Engineering an antibody against a PRC-barrel protein

A tyrosine sits in a loop of the PRC-barrel domain-containing protein from a Euryarchaeota archaeon, offering both an aromatic ring to pack against and a hydroxyl for hydrogen bonding. The surface around it is the target of an antibody Fv. All structures and binding effects described here are computed predictions, not laboratory measurements.

Target sequence: MAKILAKNLTNKRVMLTDGSELGIVYNVIMESKTGELLYLMVKPNSFVDTSKYKNQDNYLLIPFNAVRAAKDYAIVDKKMMTGSDFD

Starting antibody: VH: QVQLVQSGAEVKKPGASVKVSCKASGYTFTNYLYTWVRQAPGQGLEWMGWIIAHDGGTNYAQRLQGRVTMTTDTSTSTAYMELRSLRSDDTAVYYCARKSLRPGSSDRKYGPPWGQGTLVTVSS VL: DIQMTQSPSSLSASVGDRVTITCRASQSIDDDLNWYQQKPGKAPKLLISAASSLQSGVPSRFSGSGSGTDFTLTISSLQPDDFATYYCQQPDVLSSTFGQGTKLEIK

Computed backbone of the complex, before any changes:
Amino acid sequence: MAKILAKNLTNKRVMLTDGSELGIVYNVIMESKTGELLYLMVKPNSFVDTSKYKNQDNYLLIPFNAVRAAKDYAIVDKKMMTGSDFD
Amino acid sequence: QVQLVQSGAEVKKPGASVKVSCKASGYTFTNYLYTWVRQAPGQGLEWMGWIIAHDGGTNYAQRLQGRVTMTTDTSTSTAYMELRSLRSDDTAVYYCARKSLRPGSSDRKYGPPWGQGTLVTVSS
Amino acid sequence: DIQMTQSPSSLSASVGDRVTITCRASQSIDDDLNWYQQKPGKAPKLLISAASSLQSGVPSRFSGSGSGTDFTLTISSLQPDDFATYYCQQPDVLSSTFGQGTKLEIK
Repeated sequence: MAKILAKNLTNKRVMLTDGSELGIVYNVIMESKTGELLYLMVKPNSFVDTSKYKNQDNYLLIPFNAVRAAKDYAIVDKKMMTGSDFD
Repeated sequence: QVQLVQSGAEVKKPGASVKVSCKASGYTFTNYLYTWVRQAPGQGLEWMGWIIAHDGGTNYAQRLQGRVTMTTDTSTSTAYMELRSLRSDDTAVYYCARKSLRPGSSDRKYGPPWGQGTLVTVSS
Repeated sequence: DIQMTQSPSSLSASVGDRVTITCRASQSIDDDLNWYQQKPGKAPKLLISAASSLQSGVPSRFSGSGSGTDFTLTISSLQPDDFATYYCQQPDVLSSTFGQGTKLEIK
């Protein structure tokens, strides 16, 4: 896997595997102790209901392991975008 | 009325290129993704890829990577698919269809509408 | 890529028959499955999305079921207009795939 600058992830548009547009990558959240990438922090499009997704301060928090591709778009596995808090 | 109208049939020789157009009318062109699907004679449907009209982002089927280019012209509400280095097994009917970019349960489908199809024949 | 396998590849049936066509995905696709009908010389027509959601204007004799890997299209009482080829599709935007088709012919 080629190295990618985290700066280059910003401003990528975010699309789910069903073709829905969610928003634009604002930042990436990393676990400070391990260096593990945890989330994409995504500024949602105006028509997105953020209450359906994990969110913070009106940004969507998308699990980094849900990202399937990051070329022109960050394409995210819809199946990993559950809003369940019970896990 | 909402429709997609494709360019006419084409006959090409191996090694040439073809560019098929798909003109939208009756709705806002830039709100959609445009997918291309082809069907060889007597065969099933093969997904080729898509283009997003508002920013030109694309994704192509892996087996066509390097030979296909999809573009749009928003001033004419037209999507284009170009296939290069044509071979005889590229002979097919080529279809375009739109897909919504909005979240929701109905966002998974191609069309309606579909284009009427464009026959491309590759023969020496 | 997710492979989609339809069964049977062809079948003959009479008007009034109950017909079932199956589609199997090589891995779970939850309910992300579409069914299309195609007649010679025409573009595919969407019948069912999300495994079971009947499209507007499609007769109620068509129904779809399944989730995960195994899916079924059912025509409860075959009509003359239903003789066509049927395709399933998994529509993932990274790589969409169609089944190979099922040709339904008049007996």

Antibody residues are marked heavy or light and numbered sequentially along each chain; unmarked residues belong to the target. At the start, the second heavy-chain binding loop, CDR-H2, meets that tyrosine, Tyr73, along with Arg13, Met15 and Glu21. CDR-H3 follows the loop from Asp18 to Glu21 and reaches Phe47. The light chain touches Met15, Thr17, Arg68, Ile75 and Lys79.

The first candidate, heavy D55G/L101G, is predicted to weaken the interface greatly. Heavy Asp55 ordinarily forms a salt bridge with Arg13 and a hydrogen bond to Tyr73, while heavy Leu101 rests on Glu21 and pairs with its backbone. With both glycines, no reliable bound arrangement emerges. Lost side chains and looser loops are plausible causes, but the two mutations cannot be judged separately. The starting design stays.

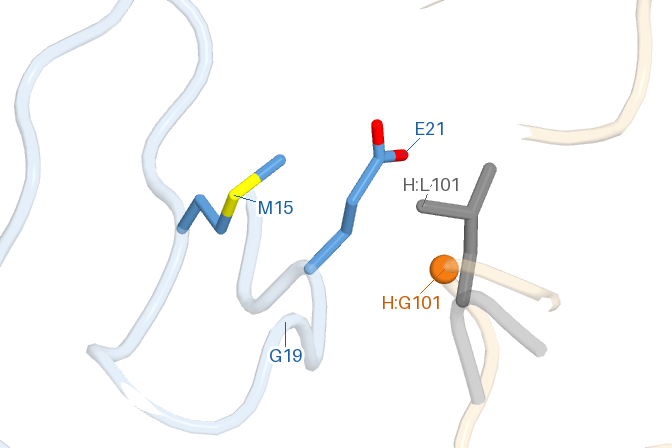
Heavy L101G is shown with the old side chain in gray, the new residue in orange, and target Met15, Gly19 and Glu21 in blue. These views use one predicted model apiece and draw its polar contacts as dashes; the text goes by what most predictions agree on, which may be fewer bonds.

For heavy I52V, the computed consequence is better binding. Isoleucine at this CDR-H2 position touches Met15 and Tyr73, whereas valine, one carbon smaller, keeps only Tyr73. The smaller group may let the loop settle more comfortably. This candidate becomes the best design so far.

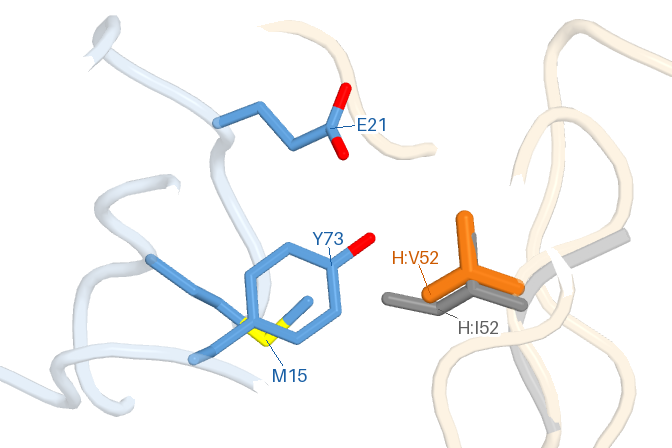
Heavy I52V is shown with target Met15, Glu21 and Tyr73.

Heavy V52E with light L94I is expected to impair binding severely. Before the mutations, heavy Val52 lies against Tyr73 and light Leu94 against Arg68 and Ile75; afterward, the antibody cannot be placed with confidence. Burying a carboxylate where valine sat could be costly, though this pair alone cannot assign blame. Neither mutation is kept.

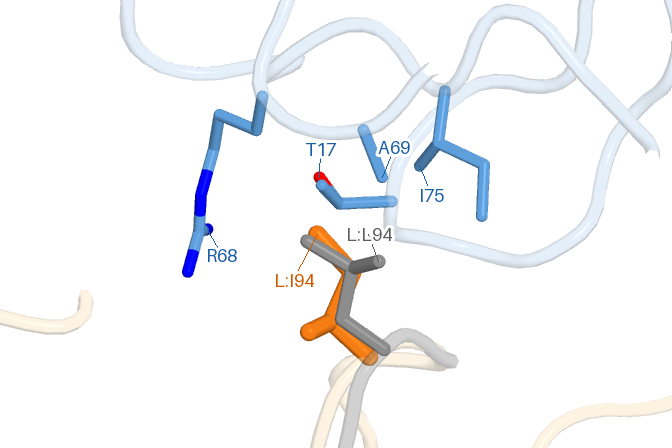
Light L94I is shown with target Thr17, Arg68, Ala69 and Ile75.

The model says heavy G57H leaves the interface about as strong as before. Glycine only grazes Asp72 and Tyr73, while histidine packs against both and hydrogen bonds to Asp72. However, heavy Trp50 loses its contact with Tyr73, and the backbone of heavy Thr58 its bond to Asp72. Gains and losses may cancel, and glycine stays.

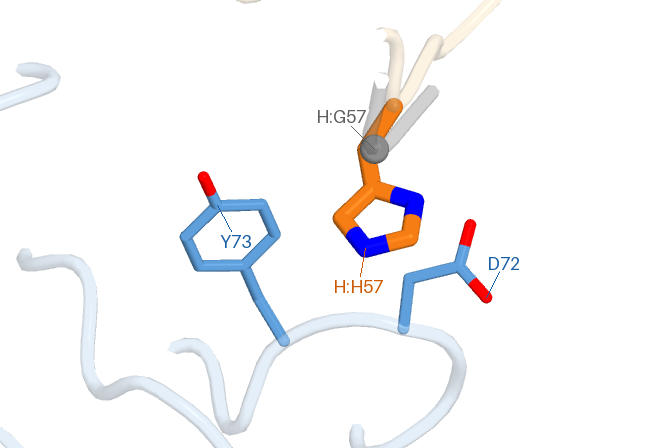
Heavy G57H is shown with target Asp72 and Tyr73.

With heavy R102K, the predicted result is that binding holds. The CDR-H3 arginine leans on Phe47, whereas lysine leaves that ring and merely brushes Ser20. The contact therefore seems dispensable, at least when the positive charge remains. The mutation is not adopted.

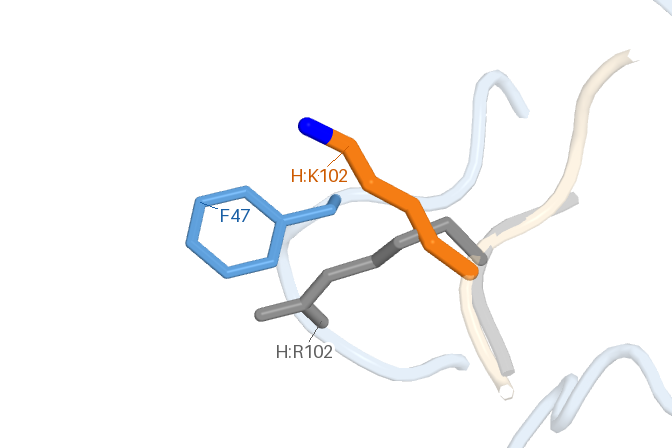
Heavy R102K is shown with target Phe47.

Heavy G56D with light L94I probably makes little difference to modelled binding. Heavy position 56 scarcely reaches Asp72 with either residue, and light Ile94 covers Arg68 and Ile75 as leucine does. Heavy Arg102 gains a backbone hydrogen bond to Ser20 and light Val93 a contact with Ile75, without evident benefit, so the pair is set aside. Tolerance of light L94I here points to heavy V52E as the likelier cause of the earlier collapse.

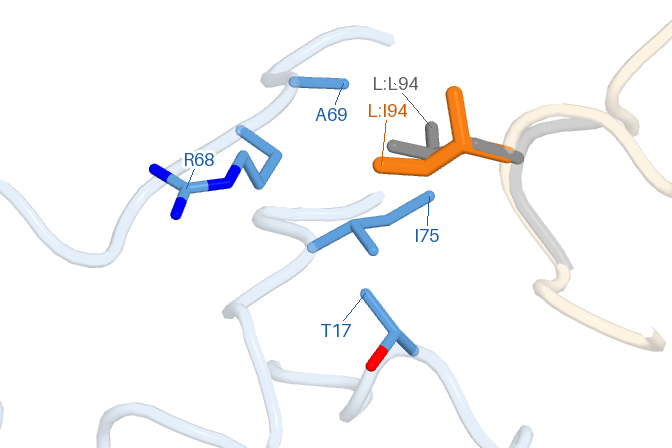
Light L94I is shown beside target Thr17, Arg68, Ala69 and Ile75.

Heavy D55N is predicted to strengthen the interface. Aspartate pairs with Arg13 but also sits near the negatively charged Glu21. Neutral asparagine gives up the salt bridge, keeps the hydrogen bond to Tyr73 and now packs against that residue. Relief of repulsion may contribute, which illustrates why a salt bridge must be judged together with its neighbors. The mutation joins heavy I52V in the best design so far.

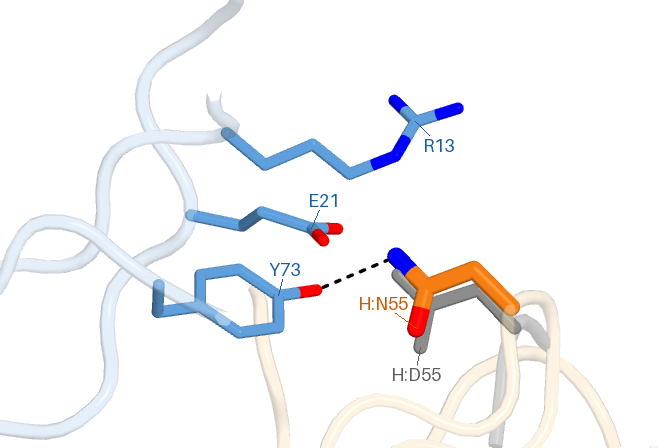
Heavy D55N is shown with target Arg13, Glu21 and Tyr73.

For heavy R102W, the computed consequence is worse binding. Tryptophan lies against Phe47 just as arginine does, so the contacts do not explain the decline. Since lysine is tolerated, the position may prefer a flexible, positive side chain to a bulky ring. Arginine stays.

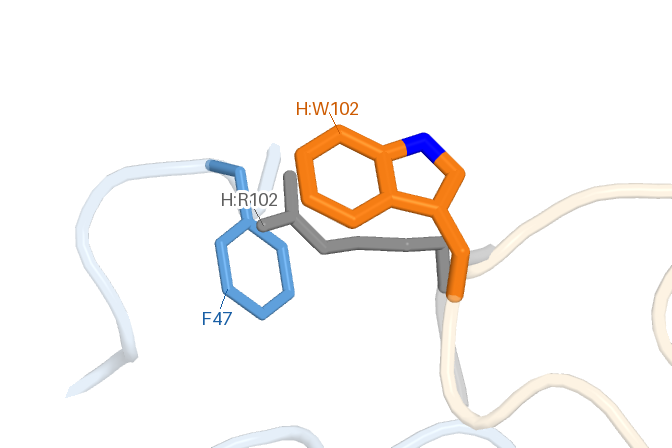
Heavy R102W is shown with target Phe47.

Heavy N55L with light S28D is expected to impair binding. Leucine cannot make asparagine's side-chain hydrogen bond to Tyr73 and contacts Arg13 instead. Light position 28 goes from grazing Lys79 to a backbone hydrogen bond with it. Packing is also lost between heavy His54 and Glu21 and between light Val93 and Gly19. The missing Tyr73 bond is a plausible but unisolated cause, and both mutations are dropped.

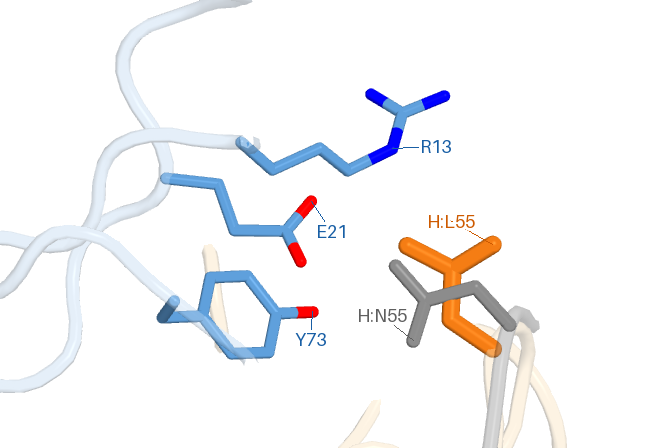
Heavy N55L is shown with target Arg13, Glu21 and Tyr73.

The model says heavy D107N leaves the strength of the interface about the same. This CDR-H3 aspartate hydrogen bonds to Ser20 close to the like charge of Asp18. Asparagine keeps the bond and removes the charge, so that repulsion apparently costs little. The mutation is not carried forward.

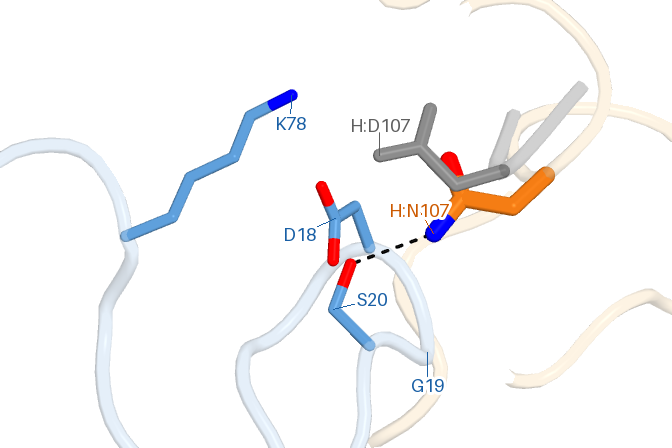
Heavy D107N is shown with target Asp18, Gly19, Ser20 and Lys78.

With heavy V52I, the predicted result is far worse binding. Isoleucine keeps Tyr73 and regains Met15, but heavy Trp50 loses its packing with Tyr73, heavy Thr58 a hydrogen bond to Asp72, and light Val93 its contact with Gly19. The extra carbon seems to shift the wider fit, in agreement with the earlier preference for valine, which is retained.

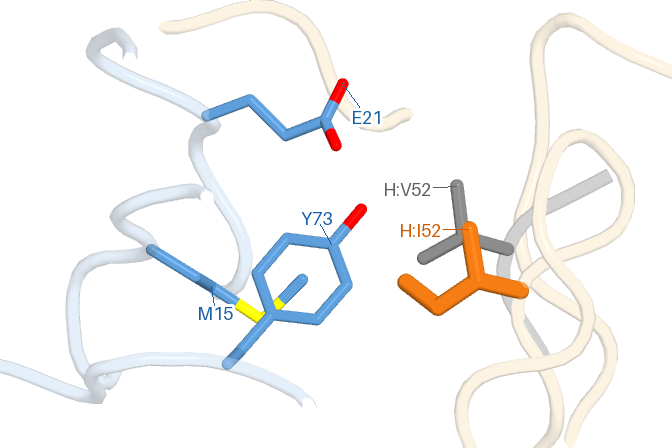
Heavy V52I is shown with target Met15, Glu21 and Tyr73.

Heavy G57H/K109R is expected to improve binding. Histidine again replaces a glancing contact with packing against Asp72 and Tyr73 and a hydrogen bond to Asp72. Neither residue at heavy 109 touches the target steadily. Elsewhere, heavy Pro103 gains Leu22 and Val48 and light Val93 gains Ile75, while heavy Asn55 stops packing against Tyr73 and heavy Thr58 loses its bonds to Asp72. Arginine might reshape CDR-H3 indirectly, but histidine has been tried alone only before heavy D55N, so neither mutation can claim the credit. Both enter the best design so far.

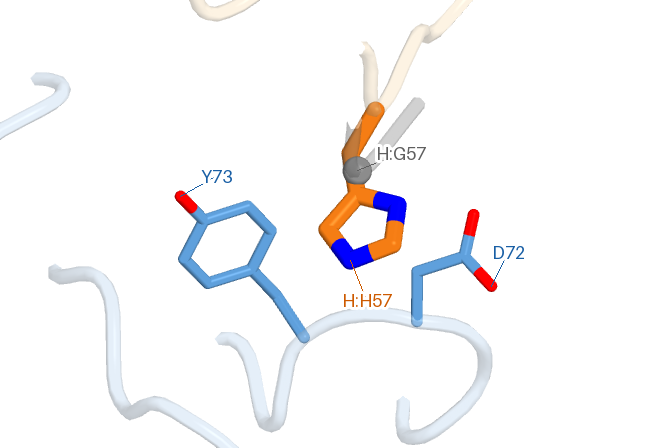
Heavy G57H is shown beside target Asp72 and Tyr73.

Light V93K is predicted to weaken the interface drastically. This CDR-L3 valine pairs its backbone with that of Thr17 and nestles among Thr17, Asp18 and Ile75. With lysine, no trustworthy complex is found. A long, charged side chain probably suits this close-packed spot poorly, and valine stays.

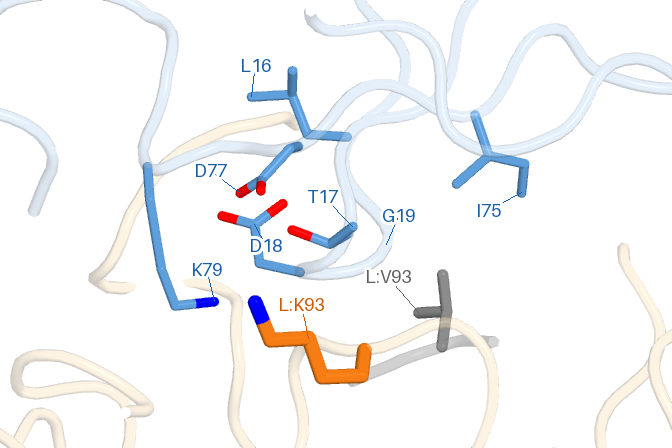
Light V93K is laid onto the earlier design's pose, with target Leu16, Thr17, Asp18, Gly19, Ile75, Asp77 and Lys79.

For light D32T, the computed consequence is that binding holds. Although this CDR-L1 aspartate forms a salt bridge with Lys79 in the starting design, it hardly reaches it in the best design so far. Threonine makes no lasting contact, but there seems little left to lose. Aspartate is retained.

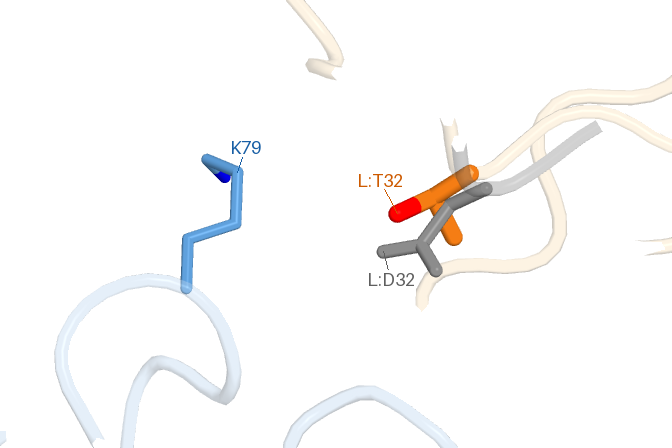
Light D32T is shown with target Lys79.

Heavy D107N, tried on the updated design, probably makes no real difference to modelled binding. Aspartate now only skims Lys78, and asparagine only skims Asp18, Gly19 and Ser20, suggesting a peripheral role. Heavy Pro103 loses Leu22 without apparent penalty. The candidate is set aside.

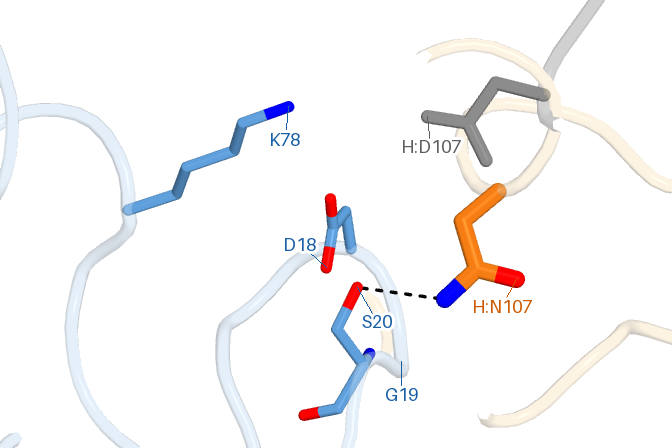
Heavy D107N is shown beside target Asp18, Gly19, Ser20 and Lys78.

The model says heavy S100D leaves the interface about equally strong. Both serine and aspartate make only faint contact with Gly19, so the new charge may be little felt. Heavy Leu33 picks up Met15 while heavy Pro103 lets go of Leu22. Serine stays.

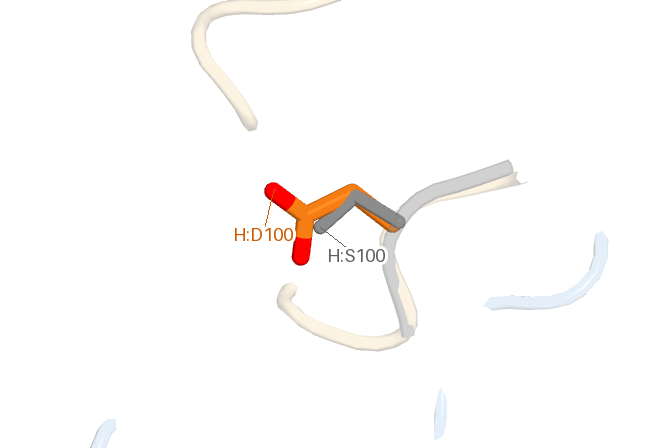
Heavy S100D is shown with no target residue close enough to draw.

With heavy H54Y, the predicted result is similar binding. Histidine lies against Arg13 and Glu21 and hydrogen bonds to Glu21. Tyrosine does the same and adds a bond to Arg13, perhaps offset by lost packing between heavy Leu101 and Glu21. Either polar ring appears to serve, and histidine is kept.

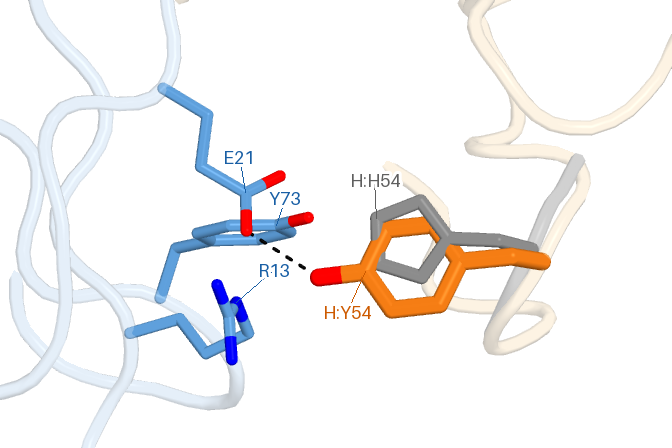
Heavy H54Y is shown with target Arg13, Glu21 and Tyr73.

Heavy H57F is expected to make little difference to binding. Phenylalanine preserves histidine's packing against Asp72 and Tyr73 but lacks its hydrogen bond to Asp72, which suggests that the bond is not essential. The mutation is not adopted.

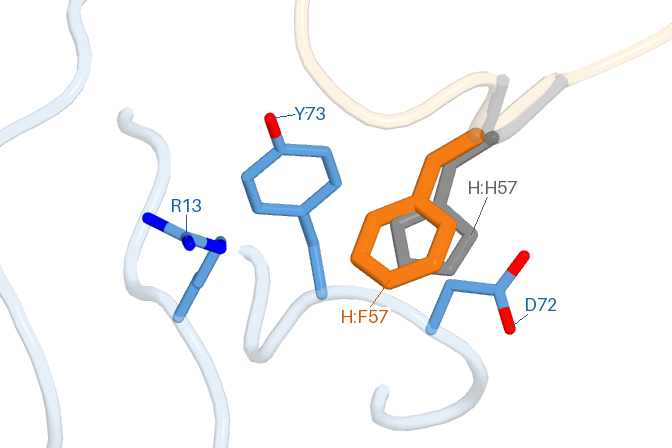
Heavy H57F is shown with target Arg13, Asp72 and Tyr73.

The best design overall carries heavy I52V/D55N/G57H/K109R with an unchanged light chain. It is predicted to bind far better than the starting antibody, and its interface is modelled with confidence.

Final antibody: VH: QVQLVQSGAEVKKPGASVKVSCKASGYTFTNYLYTWVRQAPGQGLEWMGWIVAHNGHTNYAQRLQGRVTMTTDTSTSTAYMELRSLRSDDTAVYYCARKSLRPGSSDRRYGPPWGQGTLVTVSS VL: DIQMTQSPSSLSASVGDRVTITCRASQSIDDDLNWYQQKPGKAPKLLISAASSLQSGVPSRFSGSGSGTDFTLTISSLQPDDFATYYCQQPDVLSSTFGQGTKLEIK

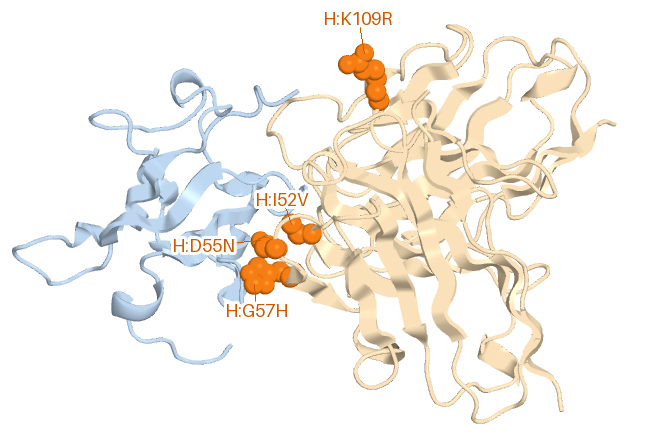
The final complex is shown with the target in pale blue, the antibody in pale orange, and side chains that differ from the start as orange spheres.

The predictions favor a binder that fits closely around Tyr73 and holds the loop from Thr17 to Glu21 by its backbone. In CDR-H2, they favor a compact valine at heavy 52 and a neutral, hydrogen-bonding asparagine at heavy 55. They accept histidine or tyrosine at heavy 54 and histidine or phenylalanine at heavy 57, with heavy Trp50 resting on Met15. Heavy Lys99, heavy Leu101 and the small, nonpolar light Val93 bond to the target's backbone. Heavy Pro103 packs into the patch around Phe47, beside a flexible, positive residue at heavy 102, and a branched hydrophobic residue at light 94 covers Arg68 and Ile75.

The predictions argue against extra bulk at heavy 52, tryptophan at heavy 102 and lysine at light 93. Less certainly, because the evidence comes from paired mutations, they also disfavor glutamate at heavy 52, leucine at heavy 55, and glycines at heavy 55 and 101 together.